Binder substitutions against a Leptospira OmpA-like domain

The target is an OmpA-like domain-containing protein from Leptospira.

Target sequence: MIFENPYQKTEKQTDVTSFTIYFAKKSNLIPKPDLVRLQTVADFLNRNRNYEIHIDAHAVEGKNNEENIMISEKRSLEVERFLLIHFVEPNQIRRLFYGNTKSPNQTKEHEALNRRVEIQLHPMN

Starting binder: RLSPNAKILLVLDDYDGKPIYWFMVIDDDRVDIFAFDPDDPDDDDDDYRALVERYGPPELGDADWLQ

Every structure and outcome here is a computer prediction, with nothing measured in a lab.

Problem: In the first round, is the binder variant M24L/W65Q/Q67S predicted to lose affinity for the target?

Solution: Yes, predicted affinity falls sharply, and the starting design stays. Binder loop residue Q67 originally rests against target P6, while M24 in strand 2 and loop residue W65 make no lasting contact. The variant cannot be placed reliably on the target, so its contacts cannot show which substitution is responsible.

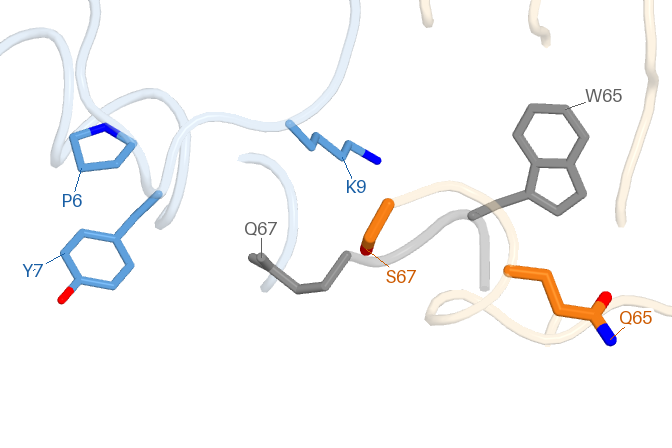
Q67S and W65Q with target P6, Y7 and K9, showing old side chains in gray, new ones in orange and target residues in blue. Each close-up shows one of several predicted models, with close polar atoms joined by dashes; only those that persist from model to model count as bonds in the text.

Problem: Is the predicted effect of Y21L/W22Y/V31R on affinity enhancing, neutral or detrimental?

Solution: Enhancing, and all three are carried forward. In binder strand 2, W22 lies against target P31, K32 and P33. Tyrosine keeps both proline contacts and hydrogen bonds to the K32 backbone. Binder position 31, in strand 3, retains its backbone hydrogen bond to target R37 but loses contact with T14, and binder position 21 stays off the interface. The new hydrogen bond may help, though this round does not isolate it.

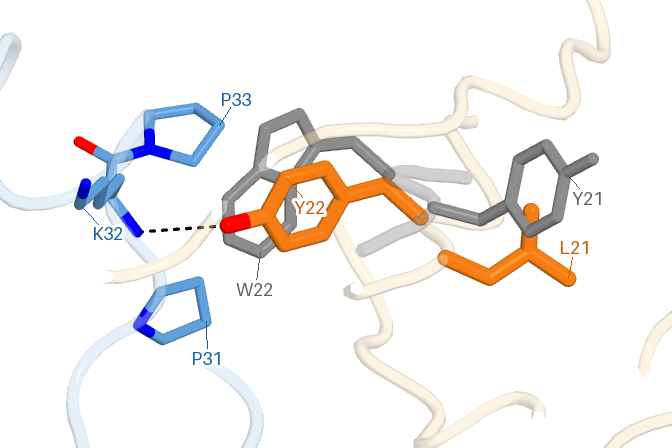
W22Y and Y21L with target P31, K32 and P33.

Problem: Where does Y15Q/D43L land in predicted affinity relative to the best design so far?

Solution: Below it, so both are dropped. Binder Y15, in strand 1, spans target L29 through K32 and hydrogen bonds to the I30 backbone. Glutamine keeps that bond and adds one to the K32 backbone, but no longer packs against I30. Binder loop position 43 also loses its contact with target K25. A broad aromatic surface may be worth more here than another hydrogen bond, but either substitution could be responsible.

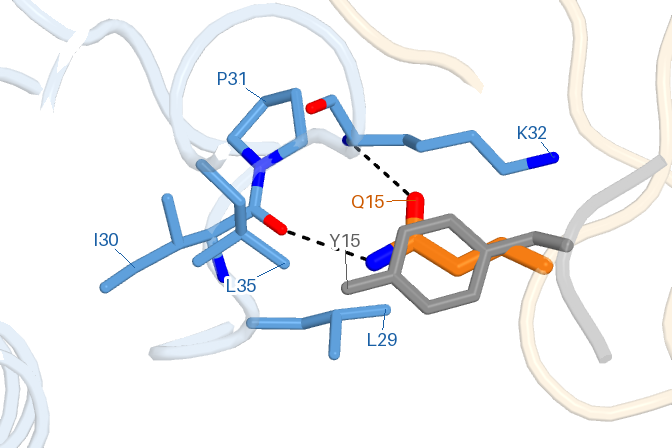
Y15Q with target L29, I30, P31, K32 and L35.

Problem: Is K7W/R54E expected to lose affinity?

Solution: Yes, a large loss is predicted, and the pair is discarded. Binder R54, in the helix, leans on target L113, while K7 in strand 1 has no regular partner. No dependable complex emerges. Glutamate shortens the side chain and reverses its charge near an acidic stretch of the target, which could hurt, as could the bulky tryptophan.

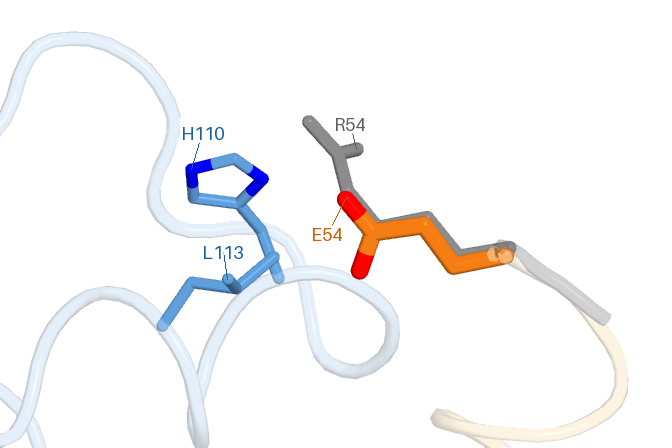
R54E with target H110 and L113, the variant overlaid on the earlier design's pose.

Problem: How would you classify the predicted effect of F34H/A50F/L66I: enhancing, neutral or detrimental?

Solution: Strongly detrimental, and none is kept. Binder F34, in strand 3, nestles against target Y22, A112 and L113. Binder A50, in the helix, meets target E109, and binder loop residue L66 meets target P33. The variant's placement is uncertain. A more polar ring at 34, crowding at 50 or altered branching at 66 might each disturb the fit.

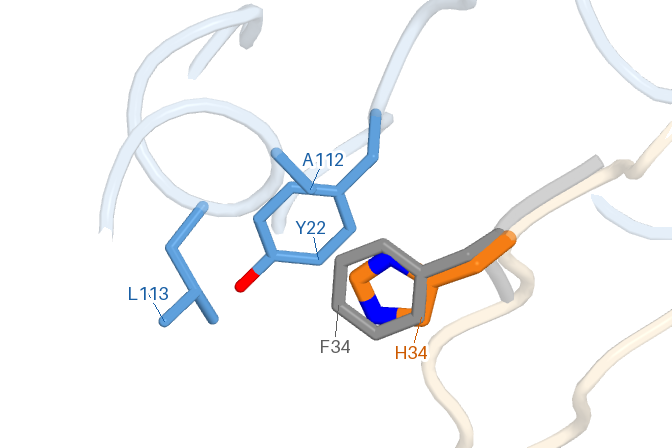
F34H with target Y22, A112 and L113, the variant overlaid on the earlier design's pose.

Problem: Where is D47E/Q67L predicted to land against the best design so far?

Solution: Far below it, so neither stays. Binder D47, in the helix, forms a salt bridge with target R115 and touches A112, close to the negatively charged E111. Binder Q67 has no persistent contact by this stage. Glutamate's extra length might misplace the charge, but with two substitutions and no reliable complex, this remains a guess.

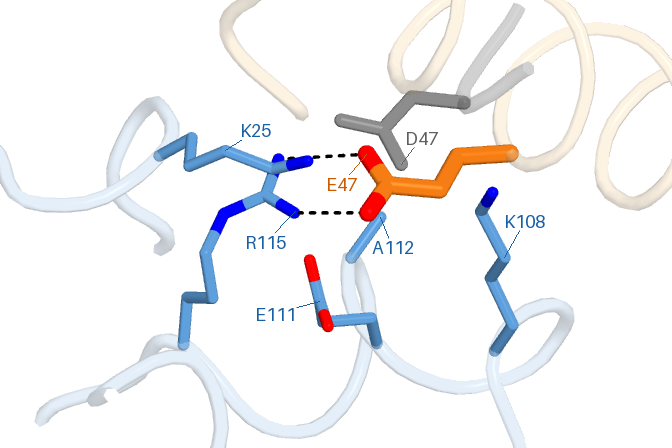
D47E with target K25, K108, E111, A112 and R115.

Problem: Does D43E/L66F lose modelled affinity?

Solution: Yes, the modelled loss is large, and both are dropped. Of these two binder loop residues, D43 contacts target K25 and L66 contacts target P33. Each substitution preserves chemical character while adding size, so a poorer fit is plausible, but the variant has no clear binding position to inspect.

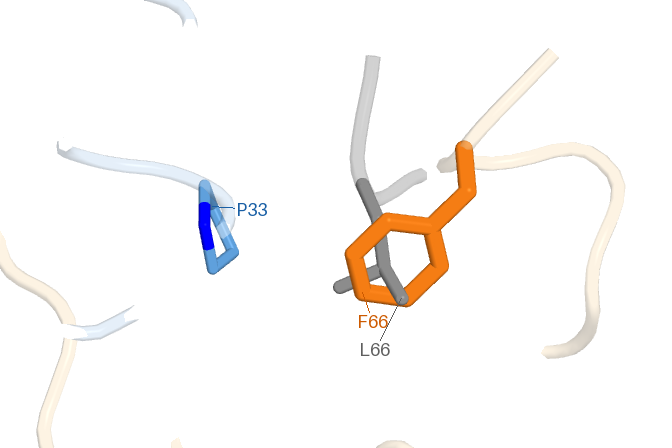
L66F with target P33, the variant overlaid on the earlier design's pose.

Problem: Is I33V/E53R enhancing, neutral or detrimental for predicted affinity?

Solution: Enhancing, and the pair is carried forward. In binder strand 3, I33 touches only target P33, whereas the smaller valine touches both P31 and P33. Binder M24 now reaches P33 too, suggesting a closer fit around the prolines. In the binder helix, position 53 goes from no stable contact to grazing target E109, whose charge suits arginine. Either substitution, or both, may contribute.

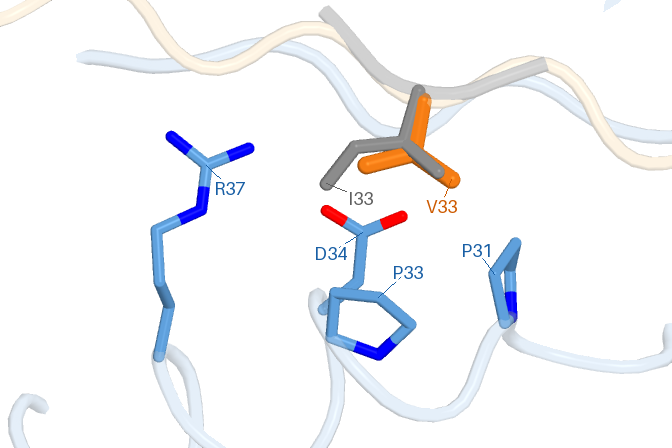
I33V with target P31, P33, D34 and R37.

Problem: Where does the prediction put M24H/P38A relative to the best design so far?

Solution: Below it, and neither is kept. Histidine still touches target P33, and binder loop position 38 remains out of contact. Elsewhere, binder Y22 gains packing against target K32, but binder Y15 and V33 lose target P31, and binder D43 loses a salt bridge with target K25. Flexible, nonpolar methionine may suit the proline better, although removing binder P38 could also alter its loop.

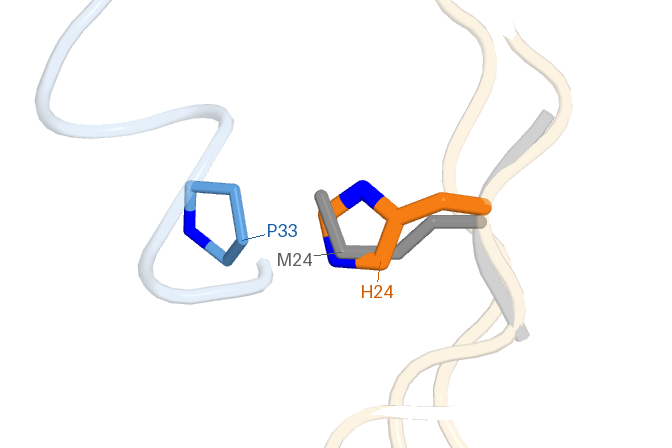
M24H with target P33.

Problem: Is D14E/M24H predicted to lose affinity?

Solution: Yes, by a wide predicted margin, so both are discarded. Binder position 14, in strand 1, keeps its backbone hydrogen bond to target K32, and position 24 stays against target P33. However, binder V33 loses target P31 and binder L66 loses target P33. Both variants containing M24H give up proline contacts, which casts suspicion on histidine without isolating it.

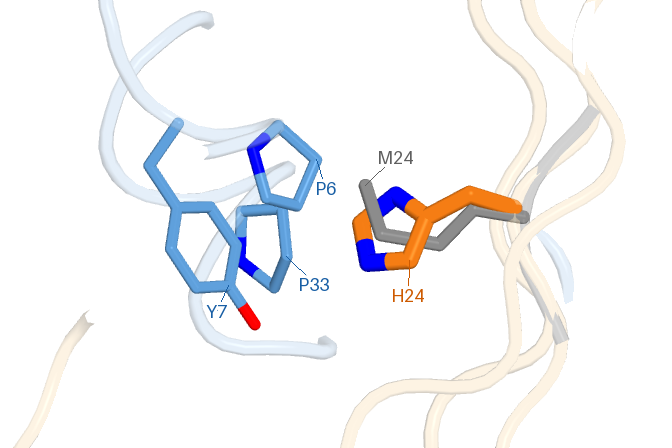
M24H with target P6, Y7 and P33, the old binder overlaid on the new pose.

Problem: Would you call the computed effect of D64S enhancing, neutral or detrimental?

Solution: Enhancing, and serine stays. Neither residue at this binder loop position has a lasting target contact. Elsewhere, binder D13 gains packing against target K32, while binder D43 loses both its packing and its salt bridge with target K25. The improvement belongs to this single substitution, but the contacts do not readily explain it.

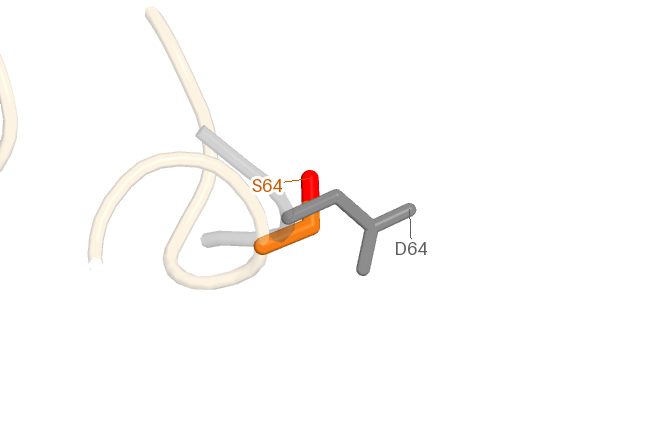
D64S, with no target residue near enough to draw.

Problem: Where does L51M/R54Y fall in predicted affinity beside the best design so far?

Solution: Far below it, and the pair is dropped. In the binder helix, L51 brushes target A112 and R54 rests on target L113. The variant yields no trustworthy complex. Both replacements tried for R54 accompany large setbacks, suggesting that its long, positive side chain matters, though each comes with another substitution.

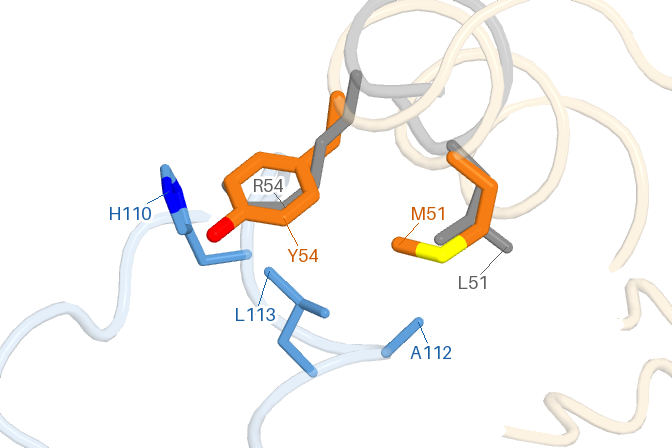
R54Y and L51M with target H110, A112 and L113.

Problem: Should F34Y/A50M be expected to lose affinity?

Solution: Yes, predicted affinity drops steeply, and neither is retained. Tyrosine adds a hydroxyl where binder F34 meets target Y22, A112 and L113, and methionine adds bulk where binder A50 meets target E109. The new contacts cannot be assigned with confidence. As with F34H/A50F/L66I, polarity at 34 and size at 50 rise together, so either could be the cause.

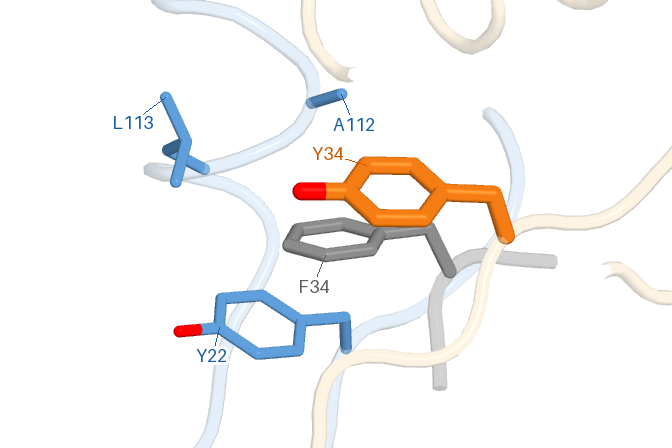
F34Y with target Y22, A112 and L113, the variant overlaid on the earlier design's pose.

Problem: Is D47N predicted to be enhancing, neutral or detrimental?

Solution: Detrimental, so aspartate stays. Asparagine keeps the packing against target A112, hydrogen bonds to its backbone and removes the like charge near E111, but gives up the R115 salt bridge. Binder A35 gains contacts with target A24 and R115, and binder D43 with target K25. Since these gains do not rescue the variant, the salt bridge probably outweighs them.

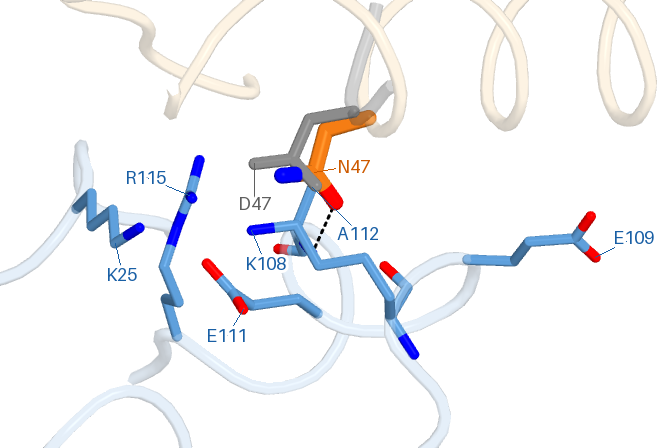
D47N with target K25, K108, E109, E111, A112 and R115.

Problem: Where is D29E computed to land relative to the best design so far?

Solution: Below it, and it is not kept. Binder loop residue D29 has no regular target partner at this stage. The longer glutamate just reaches target R37, while binder D13 loses its packing against target K32. That may be a poor trade, though such small contact changes explain little.

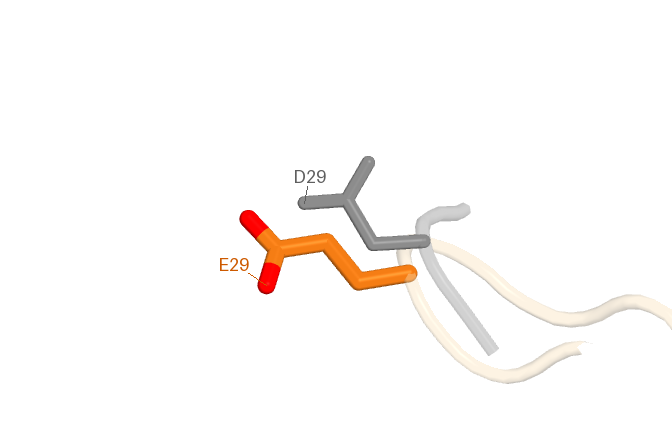
D29E, with no target residue close enough to show.

Problem: Does K7R/D46A lose predicted affinity?

Solution: No, it gains predicted affinity, and both are carried forward. Binder position 7 remains off the interface. In the binder helix, alanine gives up the faint contact between D46 and target K108, and binder L51 now settles against target A112. Alanine favors helices and might help seat this one, but its effect cannot be separated from that of K7R.

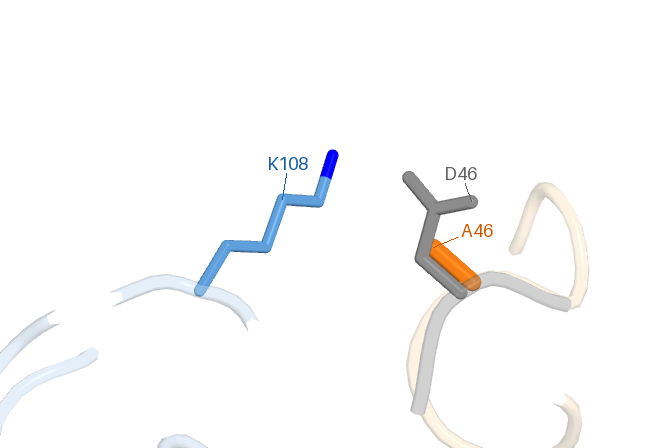
D46A with target K108.

Problem: Is the modelled effect of D14E/I26L enhancing, neutral or detrimental?

Solution: Detrimental, and both are dropped. Binder position 14 keeps its backbone hydrogen bond to target K32, and position 26, in strand 2, has no stable target contact before or after. The contacts leave this result unexplained. Both variants containing D14E fare worse, but neither tests it alone.

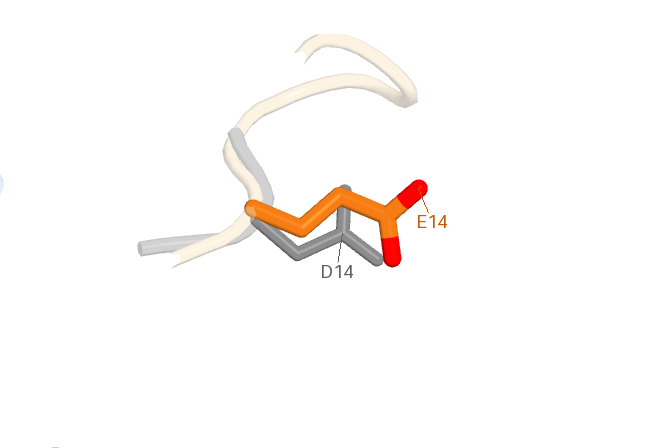
D14E, with the old binder overlaid on the new pose and no target residue near enough to draw.

The best design overall carries K7R/Y21L/W22Y/V31R/I33V/D46A/E53R/D64S. Its interface is modelled with confidence, and it is predicted to bind far better than the starting design.

Final binder: RLSPNARILLVLDDYDGKPILYFMVIDDDRRDVFAFDPDDPDDDDADYRALVRRYGPPELGDASWLQ

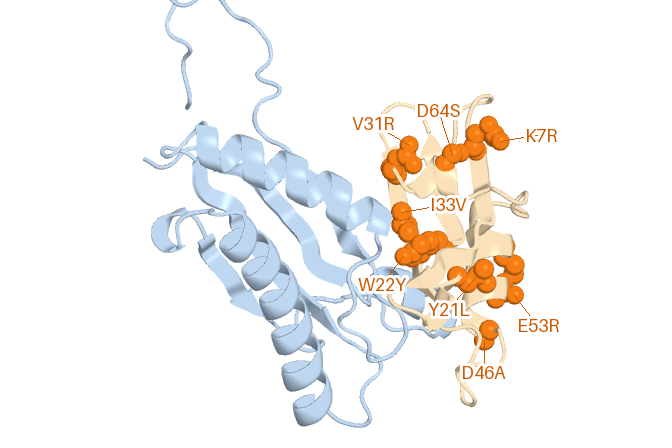
The whole final complex, with the target in pale blue, the binder in pale orange and side chains that differ from the start as orange spheres.

The predictions favor a binder that covers two patches on this target. The first runs from target L29 to P33, where the prolines offer nonpolar rings and the backbone offers hydrogen bonds. Tyrosines at binder positions 15 and 22 use both, supported by nonpolar M24, V33 and L66. Acidic binder D13 pairs with target K32, while binder positions 14 and 31 use their backbones to bond to target K32 and R37, respectively.

The second patch centers on target Y22, A112 and L113, with charged residues around it. Here the favored binder has phenylalanine at 34, a small alanine at 50, leucine at 51 and a long arginine at 54, while its D32 also rests on target Y22. Charges are matched locally: binder D47 forms salt bridges with target K25 and R115, and binder R53 with target E109. Away from direct contact, serine is preferred to aspartate at binder position 64.

The clearest substitutions to avoid are D47N and D29E, each predicted to weaken binding on its own. Combined substitutions also argue, less certainly, against losing the ring at binder position 15, placing histidine at 24, adding polarity at 34, adding bulk at 50 or 66, replacing R54, or lengthening the aspartates at 14 and 47. Overall, the predictions favor snug nonpolar packing on both patches, bordered by complementary charges.